The starting design was a nanobody directed at bacterial small ribosomal subunit protein uS17, and it lay across the target's β-strands.

Target: MSSPDREISRSRPVEEQVKTTGNREFVGVVTSDKMSKTIVVQVSTKKLHPLYKKYVARSKKYKAHDEKNDAHIGDTVRIQECRPVSKDKCWRLIEIVARAK

Starting nanobody: QVQLVESGGGLVQPGGSLRLSCAASGFTMIINLVSWVRQAPGEGFEWVSSILGVIIYPDGDSAKGRFTTSRDDAKNTLYLQMSNLQPEDTGVYYCATEQVDDDNNPKESWGQGTQVTVSS

The two are predicted to dock like this:
């Protein structure tokens, strides 16, 4: 029997935000990696849209600390709320869920 | 600048299938939220699905698992595979993107839509 495709992704719902120690975690996509040790991550959540009368995905961007410059544009990552690393950065990279092709 | 062009709509019988396409230019789909939204005749807009990175938001009562959303990054194109279509799926299907600037101000861009008609 030929080897099955090694499916690398199991999509995780973005609206499932898991807190382990009271710190929020988000899953999103890296939209910028231009700054040293800093990534910008876009996260989508469901919000009730007044015209659609349904929950829709809405996006926000967060700056997160990436100590090793490991994440790059297009990667799907998990970030965790932490003490501010800088004025604008109170999130840190904790997992690269999937690399961009 | 930002442009979205839907295609693949048409007339099908109940139980049929269609694959919609949304070709994008002026932005990169993988790093932006891109969605399918539909509007039935005389009704408001109904969100169908969204994709961001590898994350797909297929949850909703619009399709009960009959629709599959995917993206071809090389072609910068979003797809909606629709199966077991029913008359209530009739409507105009739009592709839309939300780009968010560094101050978290959203900007939406919409295509002109493609008509899907499910009728005997």
């Amino acid at each position: 029997m030929s080897s099955p495709d090694r499916e690398i992704s199991r999509s995780r719902p973005v609206e499932e935000q898991v807190k382990t120690t009271g710190n929020r975690e988000f899953v999103g996509v890296v939209t910028s990696d231009k700054m040293s040790k800093t990534i910008v991550v876009q996260v989508s959540t469901k919000k009730l849209h007044p015209l659609y009368k349904k929950y829709v995905a809405r996006s926000k961007k967060y700056k997160a600390h990436d100590e090793k410059n490991d994440a790059h544009i297009g990667d799907t990552v998990r970030i965790q709320e932490c003490r501010p690393v800088s004025k604008d950065k109170c999130w840190r990279l904790i997992e690269i869920v999937a690399r961009a092709k | 600048q930002v442009q979205l062009v839907e295609s693949g709509g048409g007339l099908v019988q109940p139980g049929g299938s269609l694959r919609l396409s949304c070709a994008a230019s002026g932005f990169t789909m993988i790093i932006n939220l891109v969605s399918w939204v539909r509007q039935a005749p005389g009704e408001g807009f109904e969100w169908v699905s969204s994709i961001l990175g590898v994350i797909i938001y297929p949850d909703g009562d619009s399709a009960k698992g009959r629709f599959t959303t995917s993206r071809d990054d090389a072609k910068n194109t979003l797809y909606l595979q629709m199966s077991n279509l029913q008359p209530e799926d009739t409507g105009v299907y739009y592709c839309a993107t939300e780009q968010v600037d560094d101050d978290n101000n959203p900007k939406e861009s919409w295509g002109q839509g493609t008509q899907v008609t499910v009728s005997s």

Residues are numbered sequentially along each chain, without an antibody scheme. All structures and effects on binding here were computed, and none was measured.

In CDR1, Ile31 rested on the target's Thr31 and Leu33 on its Ala57. In CDR2, Leu52, Val54, Ile55 and Tyr57 covered target residues Val27, Val29, Gln42 to Ser44, Thr76 and Ala98. The acidic CDR3 followed the target's basic stretch from Arg58 to Lys61, with salt bridges at both ends. Framework residues Val37, Phe45 and Trp110 gathered around target Tyr52, while Glu46 paired with target Lys54 and Trp47 met target Val56.

## Mutant 1: D59Y

With D59Y, affinity was predicted to increase. Asp59 in CDR2 had only grazed the target's Lys46, whereas tyrosine packed against both Lys46 and Tyr55. A broad ring probably suited the lysine's hydrocarbon stem and the neighbouring aromatic better than a short carboxylate did. This became the working design.

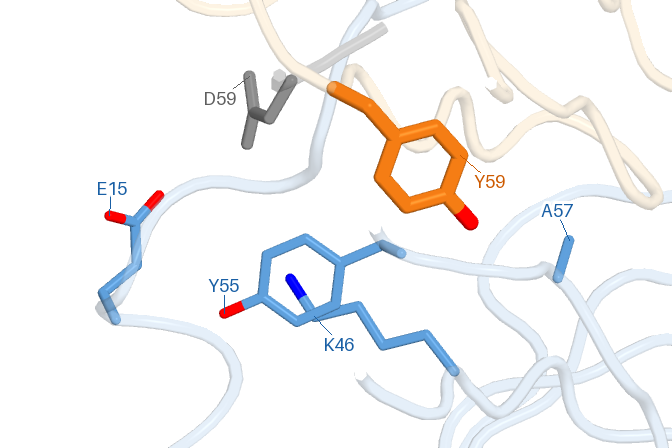
D59Y near target Lys46 and Tyr55, with the old side chain gray, the new one orange and target residues blue. Each close-up shows one of several predicted models, with close polar atoms joined by dashes; the discussion ignores those that don't recur across predictions.

## Mutant 2: I55T+E98D

The I55T+E98D mutant was predicted to bind far worse, and no reliable pose emerged. Ile55 had covered target Val27 and Thr76, while Glu98 had lain against target Arg58 and hydrogen-bonded to Ser59. Threonine offers less nonpolar surface and aspartate less reach, so either could have been responsible.

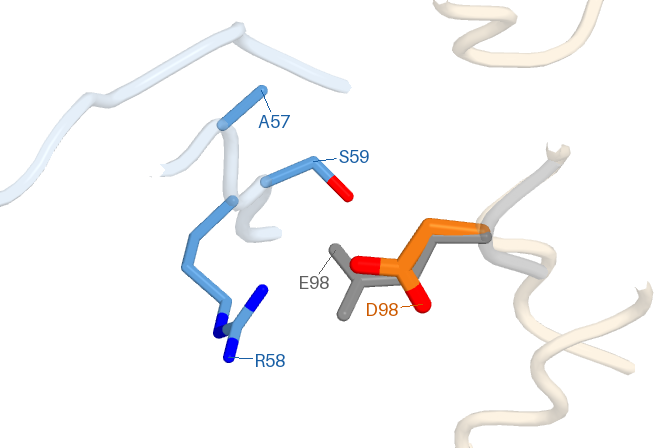
E98D, overlaid on the earlier pose, beside target Arg58 and Ser59.

## Mutant 3: D101R

The D101R complex was modelled as far weaker than the working design's, with its arrangement left uncertain. Asp101 in CDR3 had only brushed target Lys61. Reversing the charge beside a basic stretch may have introduced repulsion, although so light a contact hardly explained the size of the loss.

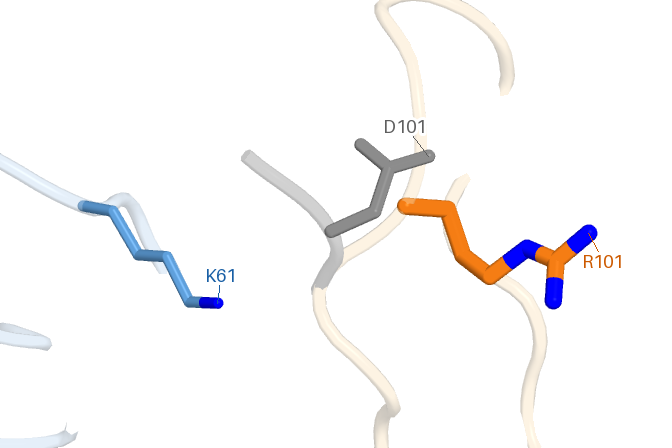
D101R, overlaid on the earlier pose, near target Lys61.

## Mutant 4: S50P

S50P severely compromised predicted affinity, and the nanobody could not be placed with confidence. Ser50 had made only marginal contact with target Ala57. Proline removes a backbone NH and restricts the chain, so it may have distorted the base of CDR2.

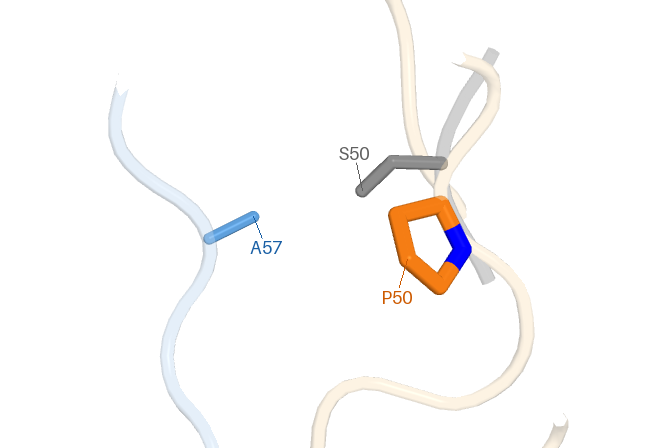
S50P, overlaid on the earlier pose, near target Ala57.

## Mutant 5: L33K+E98T

With L33K+E98T, affinity was expected to fall sharply, and the pose was unresolved. Binder residues Leu33 and Glu98 had both rested on the strand around target Arg58 and Ser59. Adding a positive charge and removing a negative one probably suited that basic surface poorly, though the two effects were not separated.

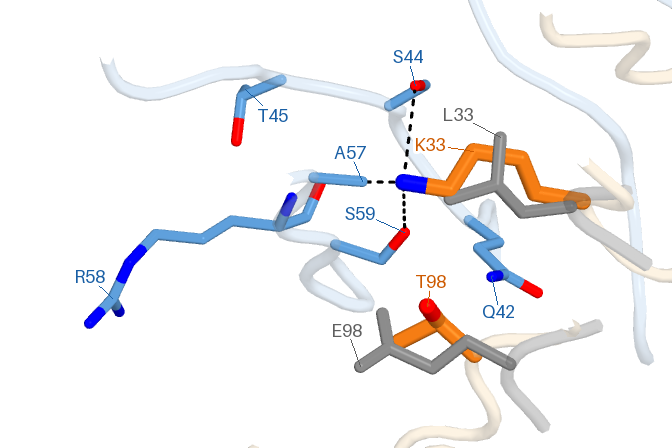
L33K+E98T beside target Ala57, Arg58 and Ser59.

## Mutant 6: D101N+N104A

The D101N+N104A mutant bound far worse in the prediction, without a dependable pose. Asn104 had packed against target Lys60 and hydrogen-bonded to the Lys61 backbone, a bond that alanine's side chain cannot make. Asparagine at 101 also removed a negative charge near Lys61, and either loss may have mattered.

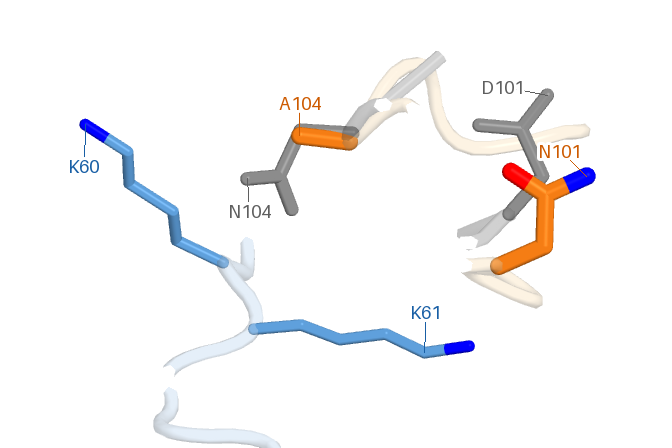
D101N+N104A, overlaid on the earlier pose, near target Lys60 and Lys61.

## Mutant 7: L33Y+Y57W

The L33Y+Y57W complex was predicted to be less tight than the working design's. Tyr33 gave up leucine's packing on target Ala57 to Ser59 for glancing contacts, while Trp57 kept target Ser44 and added Pro13. The nanobody shifted, and its Glu46, Trp47 and Leu52 each lost a contact, suggesting that the added bulk fitted poorly.

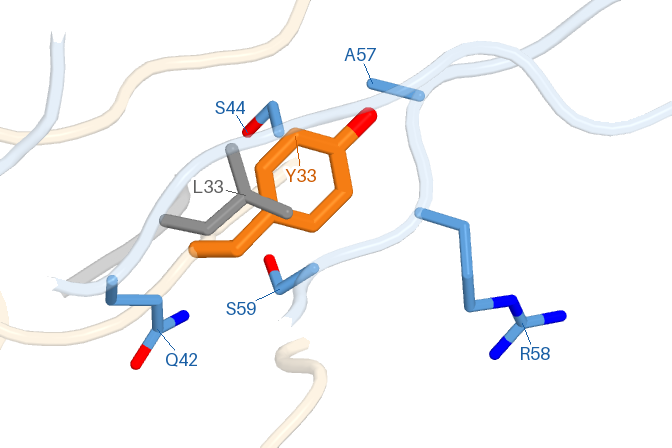
L33Y near target Gln42, Ser44 and Ala57 to Ser59.

## Mutant 8: I31Q+I55W

I31Q+I55W greatly reduced computed affinity and left no clear binding mode. Ile31 had skimmed a partly nonpolar patch including target Val29, Val30 and Ile73, and Ile55 had sat on Val27 and Thr76. Glutamine may have been too polar, or tryptophan too large.

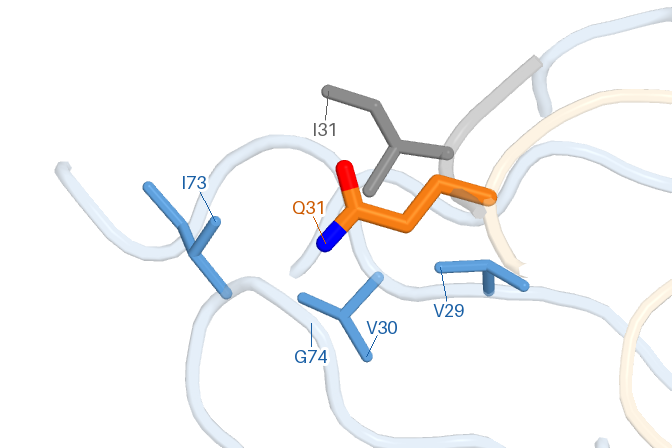
I31Q near target Val29, Val30, Ile73 and Gly74.

## Mutant 9: L33F+Y59L

With L33F+Y59L, a steep drop in affinity was predicted, and the complex had no trustworthy pose. Phenylalanine put a rigid ring where Leu33 had fitted against target Ala57 to Ser59. Leucine at 59 removed the ring that had met target Lys46 and Tyr55. Keeping both positions hydrophobic was evidently not enough.

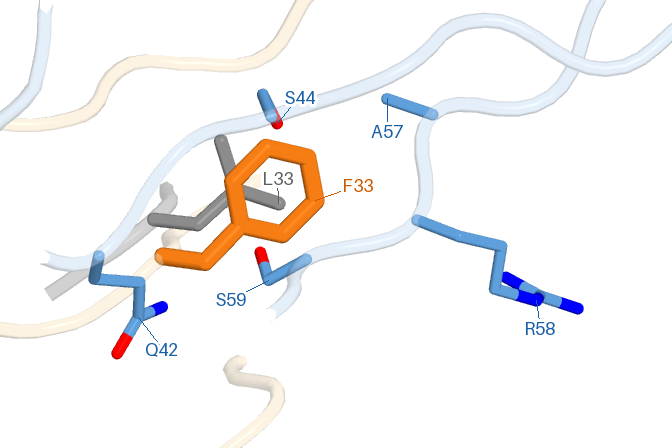
L33F near target Ser44 and Ala57 to Ser59.

## Mutant 10: Y59P

The Y59P mutant was modelled as binding worse. Proline lost the packing on target Lys46 and Tyr55 and merely grazed Glu15. As the pose moved, binder Val100 gained contact with target Lys61 and binder Glu46 left Lys54. This single change supported the value of tyrosine here, although proline may also have strained the backbone.

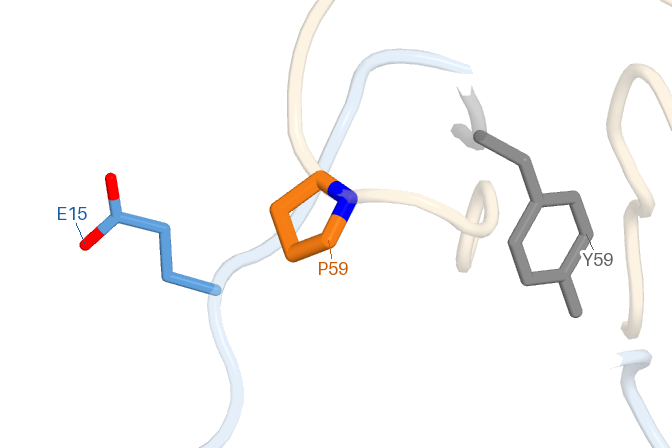
Y59P near target Glu15, with the old binder overlaid on the new pose.

## Mutant 11: G53R+Y59N

The G53R+Y59N complex was computed to be far weaker, and its geometry was indeterminate. Gly53 had lain close to target Val29 and Thr76, where there may have been no room for arginine. Asn59 also gave up the ring that had packed on target Lys46 and Tyr55, so the cause remained ambiguous.

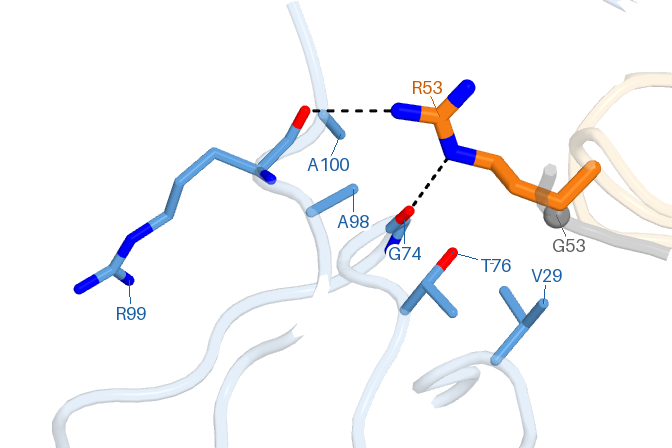
G53R near target Val29, Gly74, Thr76 and Ala98.

## Mutant 12: D101Y

D101Y cut predicted affinity drastically, with no convincing placement of the nanobody. Every mutant that replaced Asp101 had now fared very badly, whether the replacement was positive or neutral. Despite its slight contact with target Lys61, the aspartate may have supplied useful charge or held CDR3 in shape.

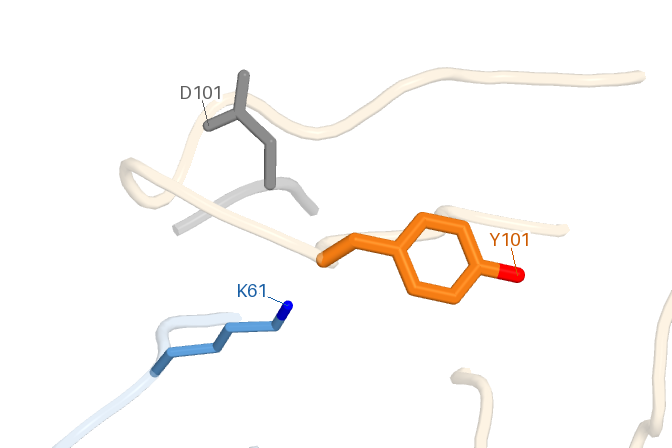
D101Y, overlaid on the earlier pose, near target Lys61.

## Mutant 13: L33Y+P58A

With L33Y+P58A, affinity was expected to decrease. Tyr33 packed on target Ser44, Lys46 and Ala57 but no longer on Arg58 or Ser59, and Ala58 lost proline's faint contact with target Arg10. The pose shifted, and binder Glu46, Trp47 and Leu52 lost the same contacts as in L33Y+Y57W. That pointed to the shared tyrosine, though it was never tested alone.

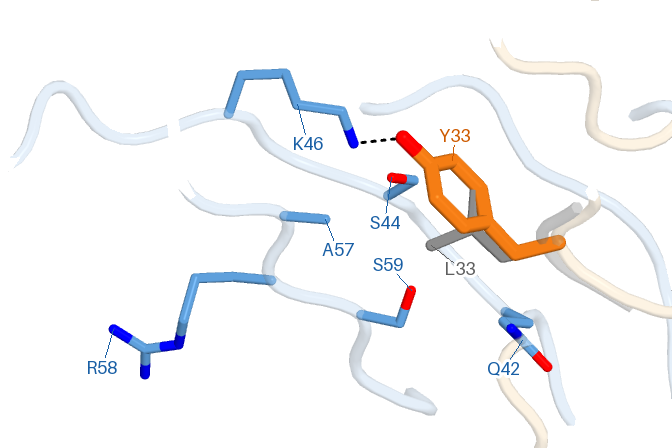
L33Y near target Ser44, Lys46 and Ala57 to Ser59.

## Mutant 14: V54I+N104G

The V54I+N104G mutant was predicted to bind worse. Ile54 still covered target Thr76 and Ala98 but lacked valine's backbone hydrogen bond to Thr76. Gly104 let go of target Lys60 and Lys61, and binder Asp102 lost its salt bridge to Lys61. New packing of binder Val100 on that lysine apparently did not repay these polar losses.

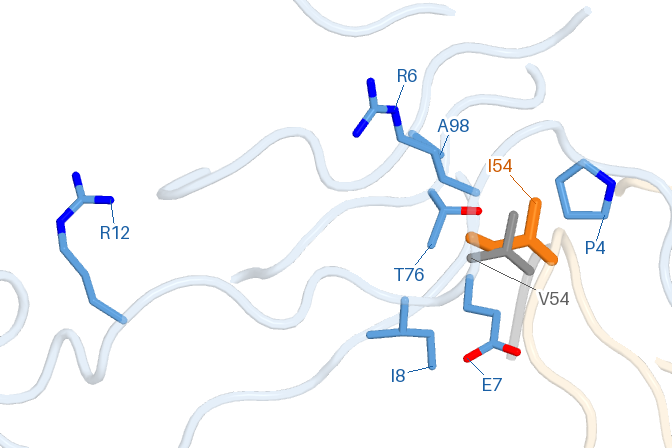
V54I near target Arg12, Thr76 and Ala98.

## Mutant 15: L52F

The L52F complex was modelled as about as tight as the working design's. Phenylalanine kept target Val29, Gln42 and Ser44 but lost Val43. In the shifted pose, binder Trp47 traded target Ala57 for Tyr52 and Lys54, and binder Tyr57 hydrogen-bonded to the Ser44 backbone, while binder Leu33 and Glu46 each lost a contact. Gains and losses seemed to cancel, and the change was not kept.

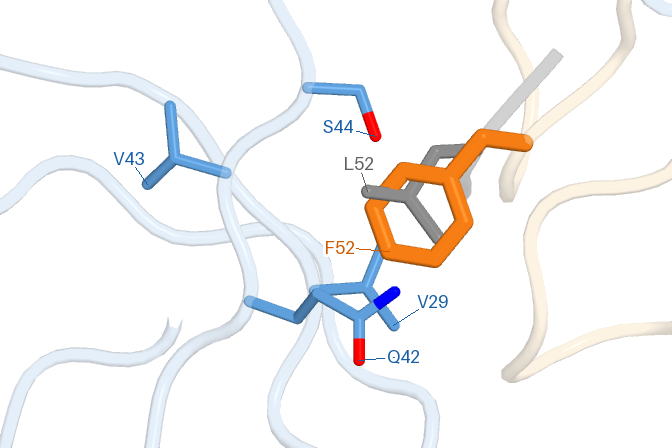
L52F against target Val29 and Gln42 to Ser44.

## Mutant 16: I31G+L33D

I31G+L33D heavily compromised predicted affinity, leaving the binding mode undefined. Glycine removed the side chain near target Val29 and Ile73, and aspartate replaced leucine's nonpolar contact with Ala57 to Ser59. A negative charge at 33 did not rescue the pair, despite the nearby target Arg58.

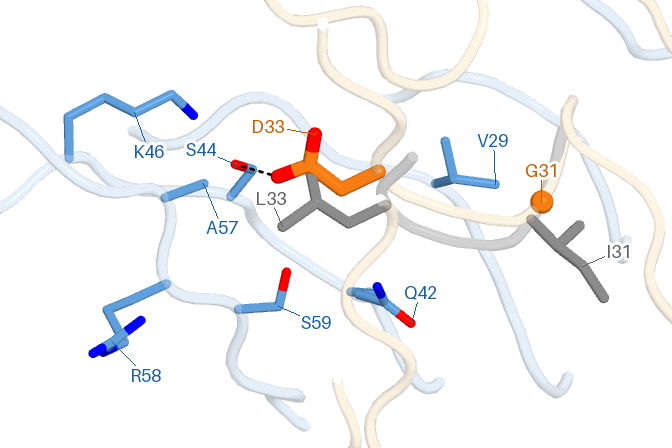
I31G+L33D near target Val29 and Ala57 to Ser59.

## Mutant 17: I30R+I56T

With I30R+I56T, affinity was predicted to rise. Ile30 had only skirted target Val29 and Gly74, whereas the longer arginine packed on Gly74 and Ala100. Thr56 exchanged a light touch on target Arg10 for equally light ones on Ile8 and Ser11, and binder Ile55 left Val27. Arginine's reach or threonine's polarity could have helped, and both were carried into the new working design.

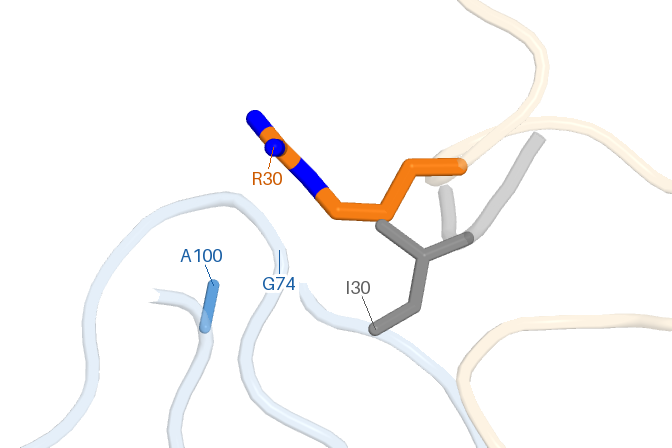
I30R beside target Gly74 and Ala100.

## Mutant 18: L52N+V54H

The L52N+V54H mutant was predicted to bind far better. Where leucine had only packed, Asn52 hydrogen-bonded to the backbone and side chain of target Gln42 and to Ser44. His54 retained valine's contacts with target Thr76 and Ala98, adding a side-chain hydrogen bond to Thr76 and a backbone pairing with Arg12.

The pose shifted: the backbone of binder Ile31 bonded to Gln42, and binder Phe45 and Trp47 gained packing on target Tyr52. Binder Arg30 left Ala100, Leu33 left Ser59 and Trp47 left Ala57. Satisfying the target's polar groups probably drove the gain, though neither change was isolated. Both were kept.

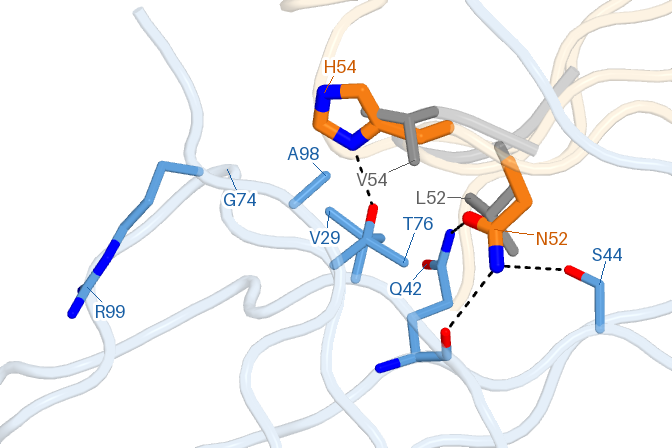
L52N+V54H near target Gln42, Ser44 and Thr76, with the old binder overlaid on the new pose.

## What the target wants

The best design carried I30R+L52N+V54H+I56T+D59Y. It had a confidently modelled interface and was predicted to bind far better than the start.

Final nanobody: QVQLVESGGGLVQPGGSLRLSCAASGFTMRINLVSWVRQAPGEGFEWVSSINGHITYPYGDSAKGRFTTSRDDAKNTLYLQMSNLQPEDTGVYYCATEQVDDDNNPKESWGQGTQVTVSS

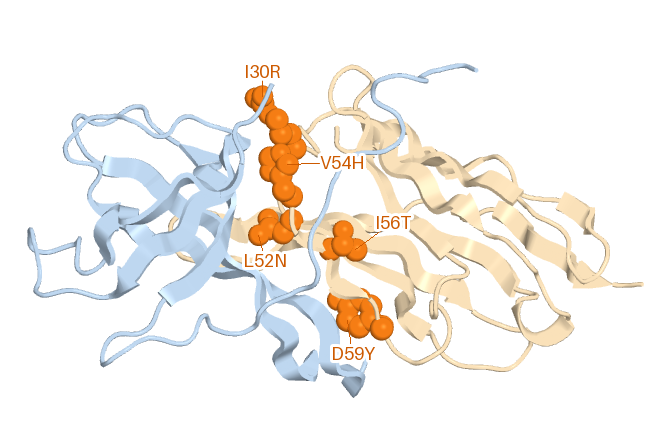
The final complex, with the target pale blue, the binder pale orange and side chains that differ from the start as orange spheres.

The predictions favored a CDR2 that combined hydrogen bonding with packing: Asn52 against target Gln42 and Ser44, His54 on Thr76, and an aromatic Tyr59 on Lys46 and Val56. In the final pose, CDR2 also ran alongside the target's N-terminal segment, with Thr56 bonding to Ser11 and pairing backbones with Arg12 and Val14, while Ile55 and Tyr57 packed on Val14.

Elsewhere, they favored keeping the aliphatic Ile31 and Leu33, with a long side chain accepted at 30, and framework aromatics Phe45, Trp47 and Trp110 around target Tyr52. The basic stretch from target Arg58 to Lys61 was best matched by an acidic, hydrogen-bonding CDR3 retaining Glu98, Asp101, Asp102 and Asn104.

The clearest changes to avoid were proline at 50 or 59 and replacement of Asp101. Aromatic or charged residues at 33, a bulky residue at 53, a smaller or larger one at 55, and shorter ones at 98 or 104 were also disfavored, though only ever in combination with other changes.